Substitutions in a nanobody against a DUF5666 domain-containing protein

The target is a DUF5666 domain-containing protein from Methylobacteriaceae, or possibly one domain of it: MKPSILALALVLALPVAANAQGHSHKGPNGGELVDVAGGHAEFVDTPTEIALHLSDEDGKPVSAKGATGKATILSGGKTETVDLAPTGTKLAGALTKPLASGDKVVVSARTADGRKIQVRHVER

The starting nanobody, numbered sequentially along its chain, is: QVQLVESGGALVQPGGSLRLSCAASGFTFSSYTMRWYRQAPGKEREWVAGILRSSSTILYEDSVKGRFTISRDDARNTVYLQMNSLKPEDTAVYYCAKLGRIGDRTGKLYWGQGTQVTVSS

Predicted complex (target, then binder):
Amino acid sequence: MKPSILALALVLALPVAANAQGHSHKGPNGGELVDVAGGHAEFVDTPTEIALHLSDEDGKPVSAKGATGKATILSGGKTETVDLAPTGTKLAGALTKPLASGDKVVVSARTADGRKIQVRHVER
Amino acid sequence: QVQLVESGGALVQPGGSLRLSCAASGFTFSSYTMRWYRQAPGKEREWVAGILRSSSTILYEDSVKGRFTISRDDARNTVYLQMNSLKPEDTAVYYCAKLGRIGDRTGKLYWGQGTQVTVSS
Repeated sequence: MKPSILALALVLALPVAANAQGHSHKGPNGGELVDVAGGHAEFVDTPTEIALHLSDEDGKPVSAKGATGKATILSGGKTETVDLAPTGTKLAGALTKPLASGDKVVVSARTADGRKIQVRHVER
Repeated sequence: QVQLVESGGALVQPGGSLRLSCAASGFTFSSYTMRWYRQAPGKEREWVAGILRSSSTILYEDSVKGRFTISRDDARNTVYLQMNSLKPEDTAVYYCAKLGRIGDRTGKLYWGQGTQVTVSS
């Protein structure tokens, strides 16, 4: 019983500058808006998808074109990933299984101009 | 109109096997993530398995891992659930579900009518 999954989750929990640099408040899409390098990010989930909305320092939505991202979900001691694709002003990906209360999500993204963004979320 | 029609449910003895099918129509099947759910009498509908579009990610609820296999045939617009080593606690109505389009903020799932699986000695 040696789950390397826990080691993966610990590595992904290394400092998330966006969470450490800023305070959060409710974003325009109903999620938590946090400060990230170069602007803001807002994590939103539904029963069917995870999304990371991107905005500039003034809070205006910005295109996700050319960006990439991946969400890592720790659920019940197990880790799974969701690839996120640009759709308008967000990175989004379908949930193969719904998030459960207490699940921890780390989104790692790279903008088209090479900026790295990391956002952490705990499902309520 | 999105239509999902499950079939293959039956009465089987413990240890038996069944293959469920879900025939889909009214949408571009290959573009969507599909899930199986089940609902036992008096209980909430629960997620059982999911398969991402293109079959690139497959996940199972812990109690069915190693016994159930989800698969899809995009040419036949069909998702399957192969159920082996069936147990009485697998007794439920099984539902196929289609996720909405990526970007759909409603989180709405589209359901079939269900197929009854009964595992009884």

Every structure and binding outcome here comes from prediction, and none has been measured.

What happens when L99G is made in CDR3 of the starting nanobody, the first template? The variant underperforms the template by a wide margin in silico. L99 rests against the target's T48, whereas the glycine variant cannot be placed on the target with confidence. Removing the side chain probably costs that packing and loosens the loop.

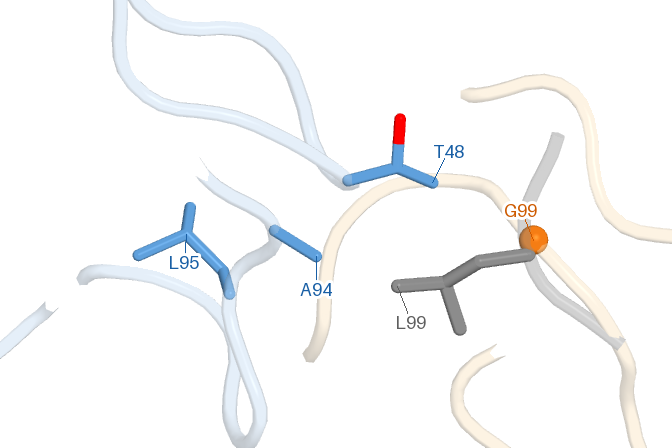
L99G overlaid on the template's pose, with the old residue in gray, the new in orange and target residues T48, A94 and L95 in blue. Only one of the repeated predictions is pictured each time, with dashes for its possible hydrogen bonds; the text counts only contacts that most of the models share.

How does R105P, further along CDR3, compare? It outperforms the template in silico and takes its place. The arginine hydrogen-bonds to the target's N29, while proline only grazes the target's T46. Contacts alone do not explain the gain, though a compact nonpolar residue may suit this spot better than a long charged one.

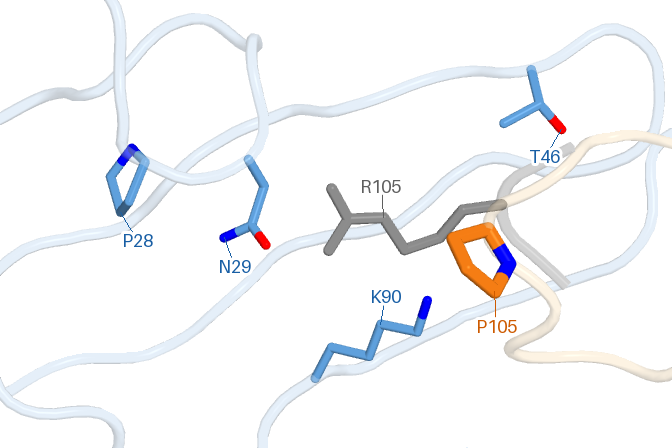
R105P beside target residues P28, N29, T46 and K90.

With P105 carried forward, what does I51L do in CDR2? This variant underperforms in silico. Both isomers just brush the target's T96, and the binder's T57 even gains packing against the target's E80. The contacts give no clear reason for the decline.

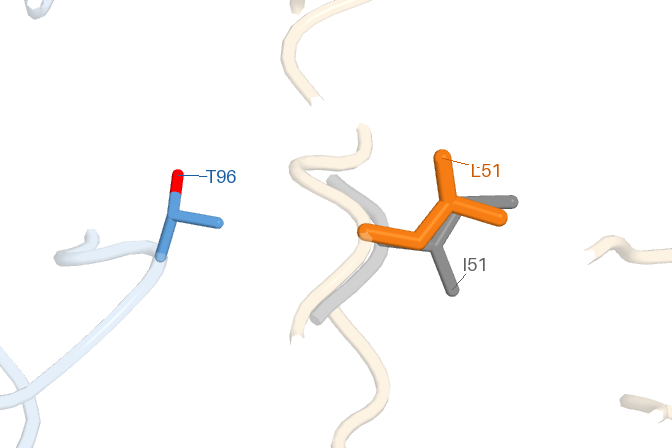
I51L beside target residue T96.

What is the effect of L59K, also in CDR2? In silico, it underperforms the template heavily. Leucine lies against the target's T96 and K97, and with lysine no reliable binding arrangement emerges. A likely cause is the exchange of nonpolar packing for a charge, here a positive one near the target's own K97.

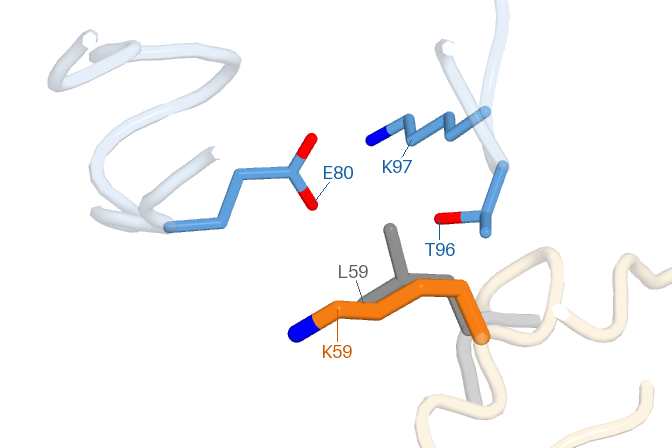
L59K with target residues E80, T96 and K97.

How does the CDR3 substitution D104N fare? It greatly underperforms in silico. D104 makes only glancing contact with the target's E49, yet its neutral counterpart leaves the nanobody's placement uncertain. So faint a contact cannot account for the loss. The two side chains are similar in size, which suggests that the carboxylate itself matters.

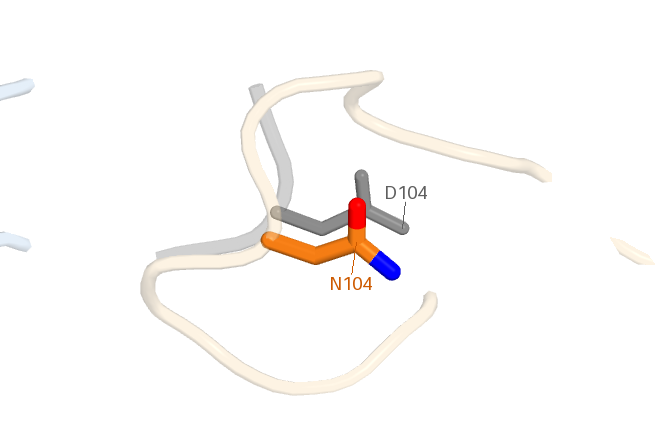
D104N, with no target residue near enough to be drawn.

What about D104S at the same position? The variant underperforms in silico, though less severely than D104N. Serine keeps the light touch on the target's E49 and adds one on its K90, so lost contact is not the explanation. Aspartate may help to shape CDR3 in a way that serine only partly reproduces.

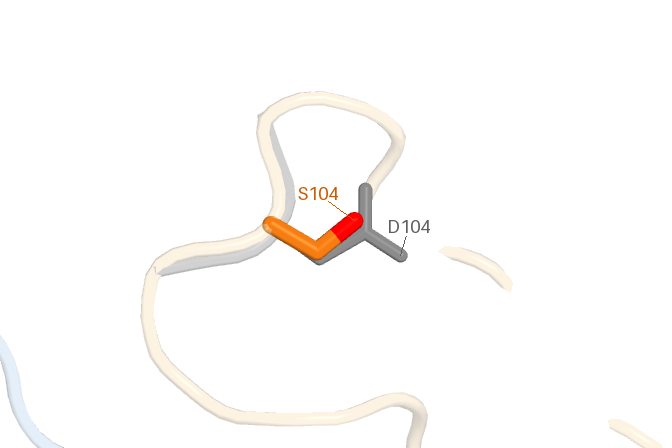
D104S, with no target residue within drawing range.

What follows from I102P in CDR3? The result is a large underperformance in silico. In the template, I102 sits on the target's strand residues A92 and A94, but proline merely skims the target's E49. Alanines leave room for a projecting hydrophobic side chain, and proline's short ring probably cannot fill that space.

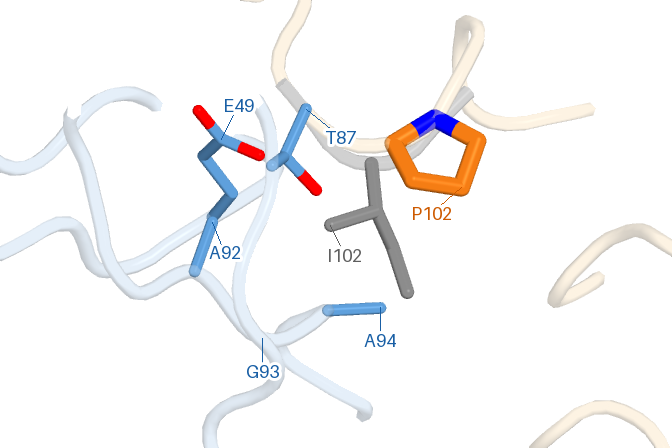
I102P with target residues E49, T87, A92, G93 and A94.

How does the nanobody respond to G107H in CDR3? It underperforms the template markedly in silico. Glycine lightly touches the target's T46, P47 and T48, while histidine packs against its T46 and E49. Added packing is thus no guarantee of improvement, and the loop may need glycine's small size or backbone freedom.

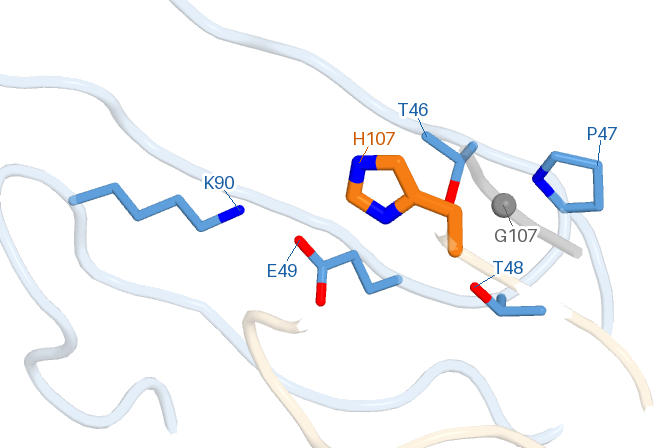
G107H with target residues T46, P47, T48, E49 and K90.

What does an aromatic ring do in CDR3, as in D104Y? This substitution underperforms strongly in silico. Aspartate's faint contact with the target's E49 gives way to a complex that cannot be modelled confidently. Asparagine, serine and tyrosine differ in size but all lack the negative charge, which again suggests a role for the carboxylate.

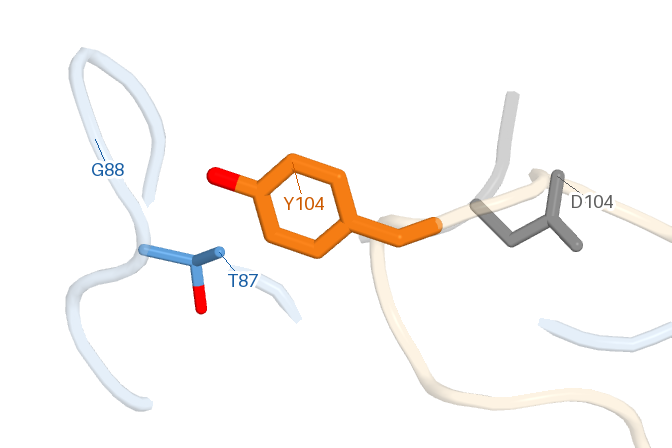
D104Y beside target residues T87 and G88.

Where does G50N, at the start of CDR2, rank? Far below the template, which easily outperforms it in silico. G50 sits just within reach of the target's T96, and the asparagine variant finds no dependable fit. A side chain here may crowd the target loop held by the binder's R35 and W47.

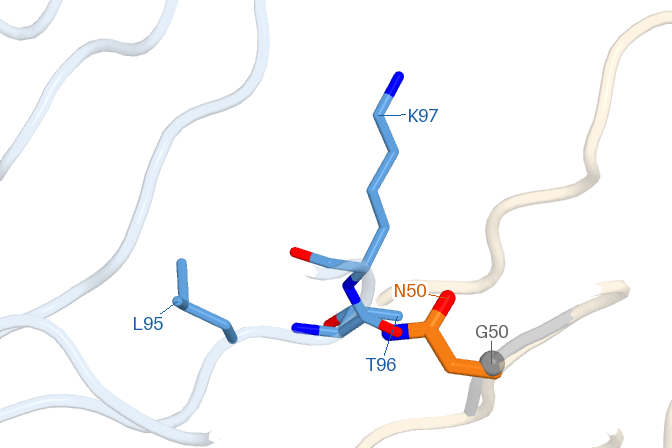
G50N overlaid on the template's pose, with target residues L95, T96 and K97.

What comes of I102R in CDR3? In silico, the variant underperforms substantially. Arginine still lies against the target's A92 and reaches its T87, but gives up isoleucine's packing on its A94. Taken with I102P, this suggests that the small alanine patch prefers a branched hydrophobic side chain to either a short ring or a long charged chain.

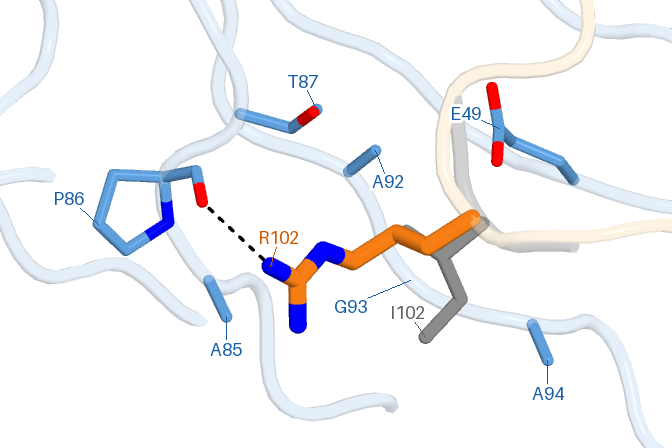
I102R with target residues including T87, A92, G93 and A94.

What does P105L do in CDR3? It outperforms the template in silico and becomes the new one. Where proline only grazes the target's T46, leucine nestles against the target's T46, E49, A51 and K90 and forms a backbone hydrogen bond to E49. The binder's I102 also gains packing on the target's G93. Leucine plausibly covers the nonpolar parts of these strand residues, and unlike proline it has a backbone NH available for bonding.

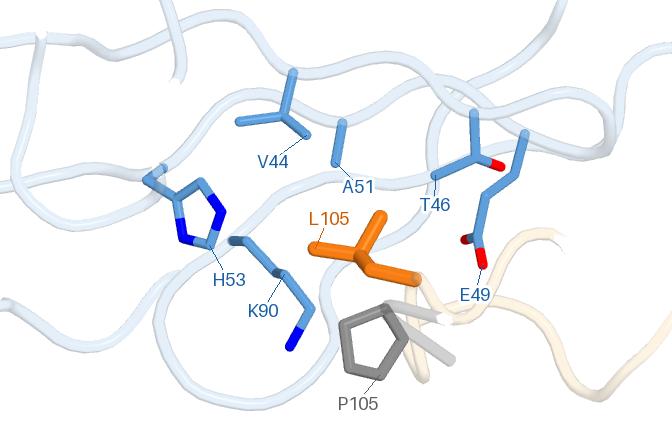
P105L with target residues V44, T46, E49, A51, H53 and K90.

With L105 in the template, how does R35E in CDR1 fare? It underperforms severely in silico. R35 hydrogen-bonds to the target's backbone at P47, L95 and T96 and leans on its K97, whereas the glutamate variant has no convincing docked position. Arginine can donate hydrogen bonds to backbone carbonyls and the shorter, negative glutamate cannot, which probably explains the loss.

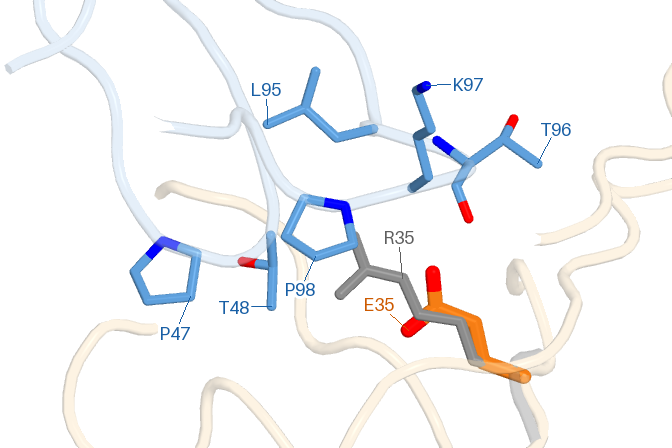
R35E overlaid on the template's pose, with target residues including P47, L95, T96 and K97.

What happens when L59E puts an acid in CDR2? The variant underperforms by a large margin in silico. In this template, L59 packs against the target's E80, T96 and K97. Glutamate keeps the E80 and T96 contacts but loses K97 and brings its negative charge close to that of E80. Since lysine also does poorly, the position seems to need an uncharged, hydrophobic residue between the target's opposite charges.

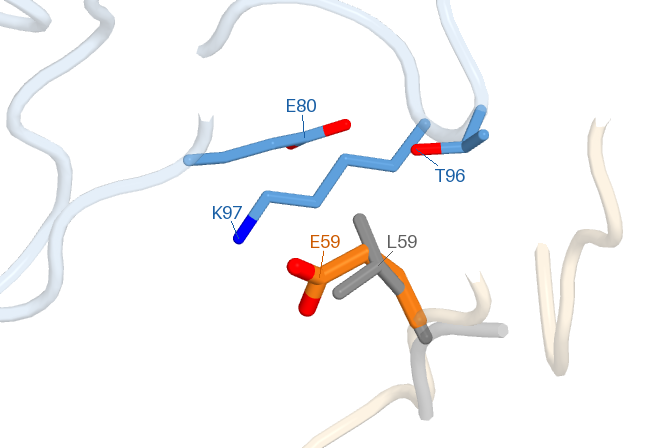
L59E with target residues E80, T96 and K97.

How does L105Q in CDR3 compare with the template? It underperforms sharply in silico. Leucine covers the target's T46, E49, A51 and K90, but with glutamine the binding geometry is unresolved. As leucine also beats proline, which beats arginine, nonpolar character appears to be what this site rewards.

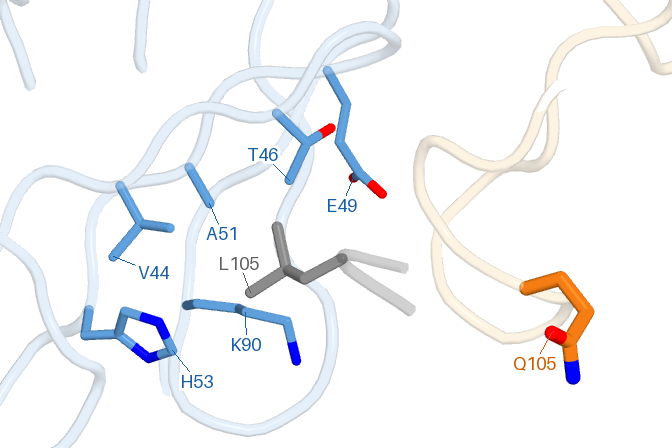
L105Q overlaid on the template's pose, with target residues including T46, E49, A51 and K90.

What is the effect of L109Y, near the end of CDR3? In silico, it greatly underperforms the template. Like the binder's L99, L109 rests on the target's T48, and the tyrosine variant yields no trustworthy complex. The larger, rigid ring may not fit beside this target loop.

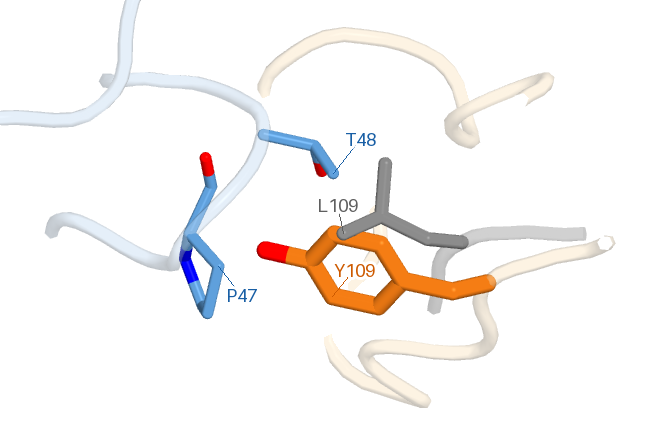
L109Y overlaid on the template's pose, with target residues P47 and T48.

What does T33Q do in CDR1? This variant underperforms heavily in silico. Threonine and glutamine both make only marginal contact with the target's A94, L95 and T96, so the contacts leave the result unexplained.

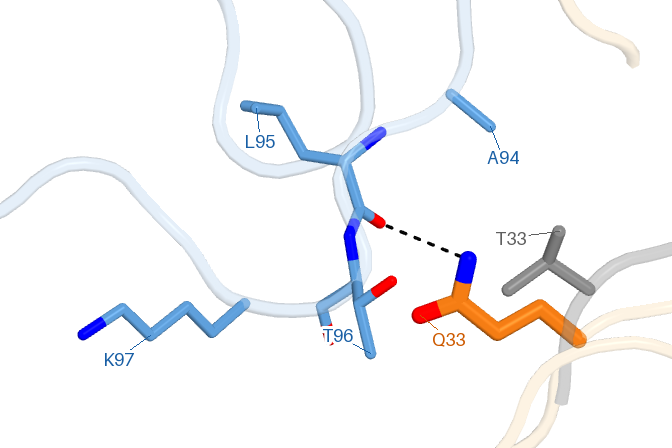
T33Q with target residues A94, L95, T96 and K97.

The best design overall differs from the start only by R105L, reached by way of proline. It far outperforms the starting nanobody in silico, and its interface is predicted with moderate confidence.

Its sequence is: QVQLVESGGALVQPGGSLRLSCAASGFTFSSYTMRWYRQAPGKEREWVAGILRSSSTILYEDSVKGRFTISRDDARNTVYLQMNSLKPEDTAVYYCAKLGRIGDLTGKLYWGQGTQVTVSS

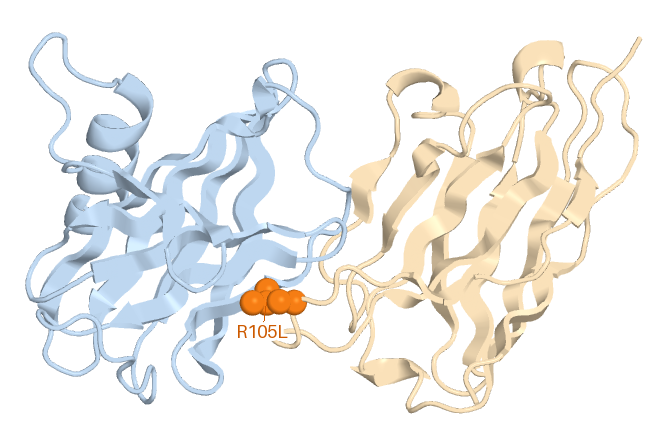
The whole final complex, with the target in pale blue, the binder in pale orange and the changed side chain, L105, as orange spheres.

Against this target, the predictions favor a binder that combines backbone hydrogen bonds with aliphatic packing. The binder's R35 bonds to the target's backbone at P47, L95 and T96. Its framework residue W47 bonds to the backbone of the target's T96, its G103 bonds to the target's E49 and K90, and its D62 forms a salt bridge with the target's K78, although no variant tests those three positions. The preferred packing comes from leucine at 59 against the target's E80, T96 and K97, leucines at 99 and 109 against its T48, isoleucine at 102 over its A92 to A94, and leucine at 105 across its T46, E49, A51 and K90.

The predictions also favor keeping the binder's T33, G50, I51, D104 and G107, even though they hardly touch the target. They disfavor reversing the charge at 35, placing either charge at 59, putting charged or polar residues at 105, using proline or arginine at 102, removing the side chain at 99, and adding bulk at 50, 107 or 109.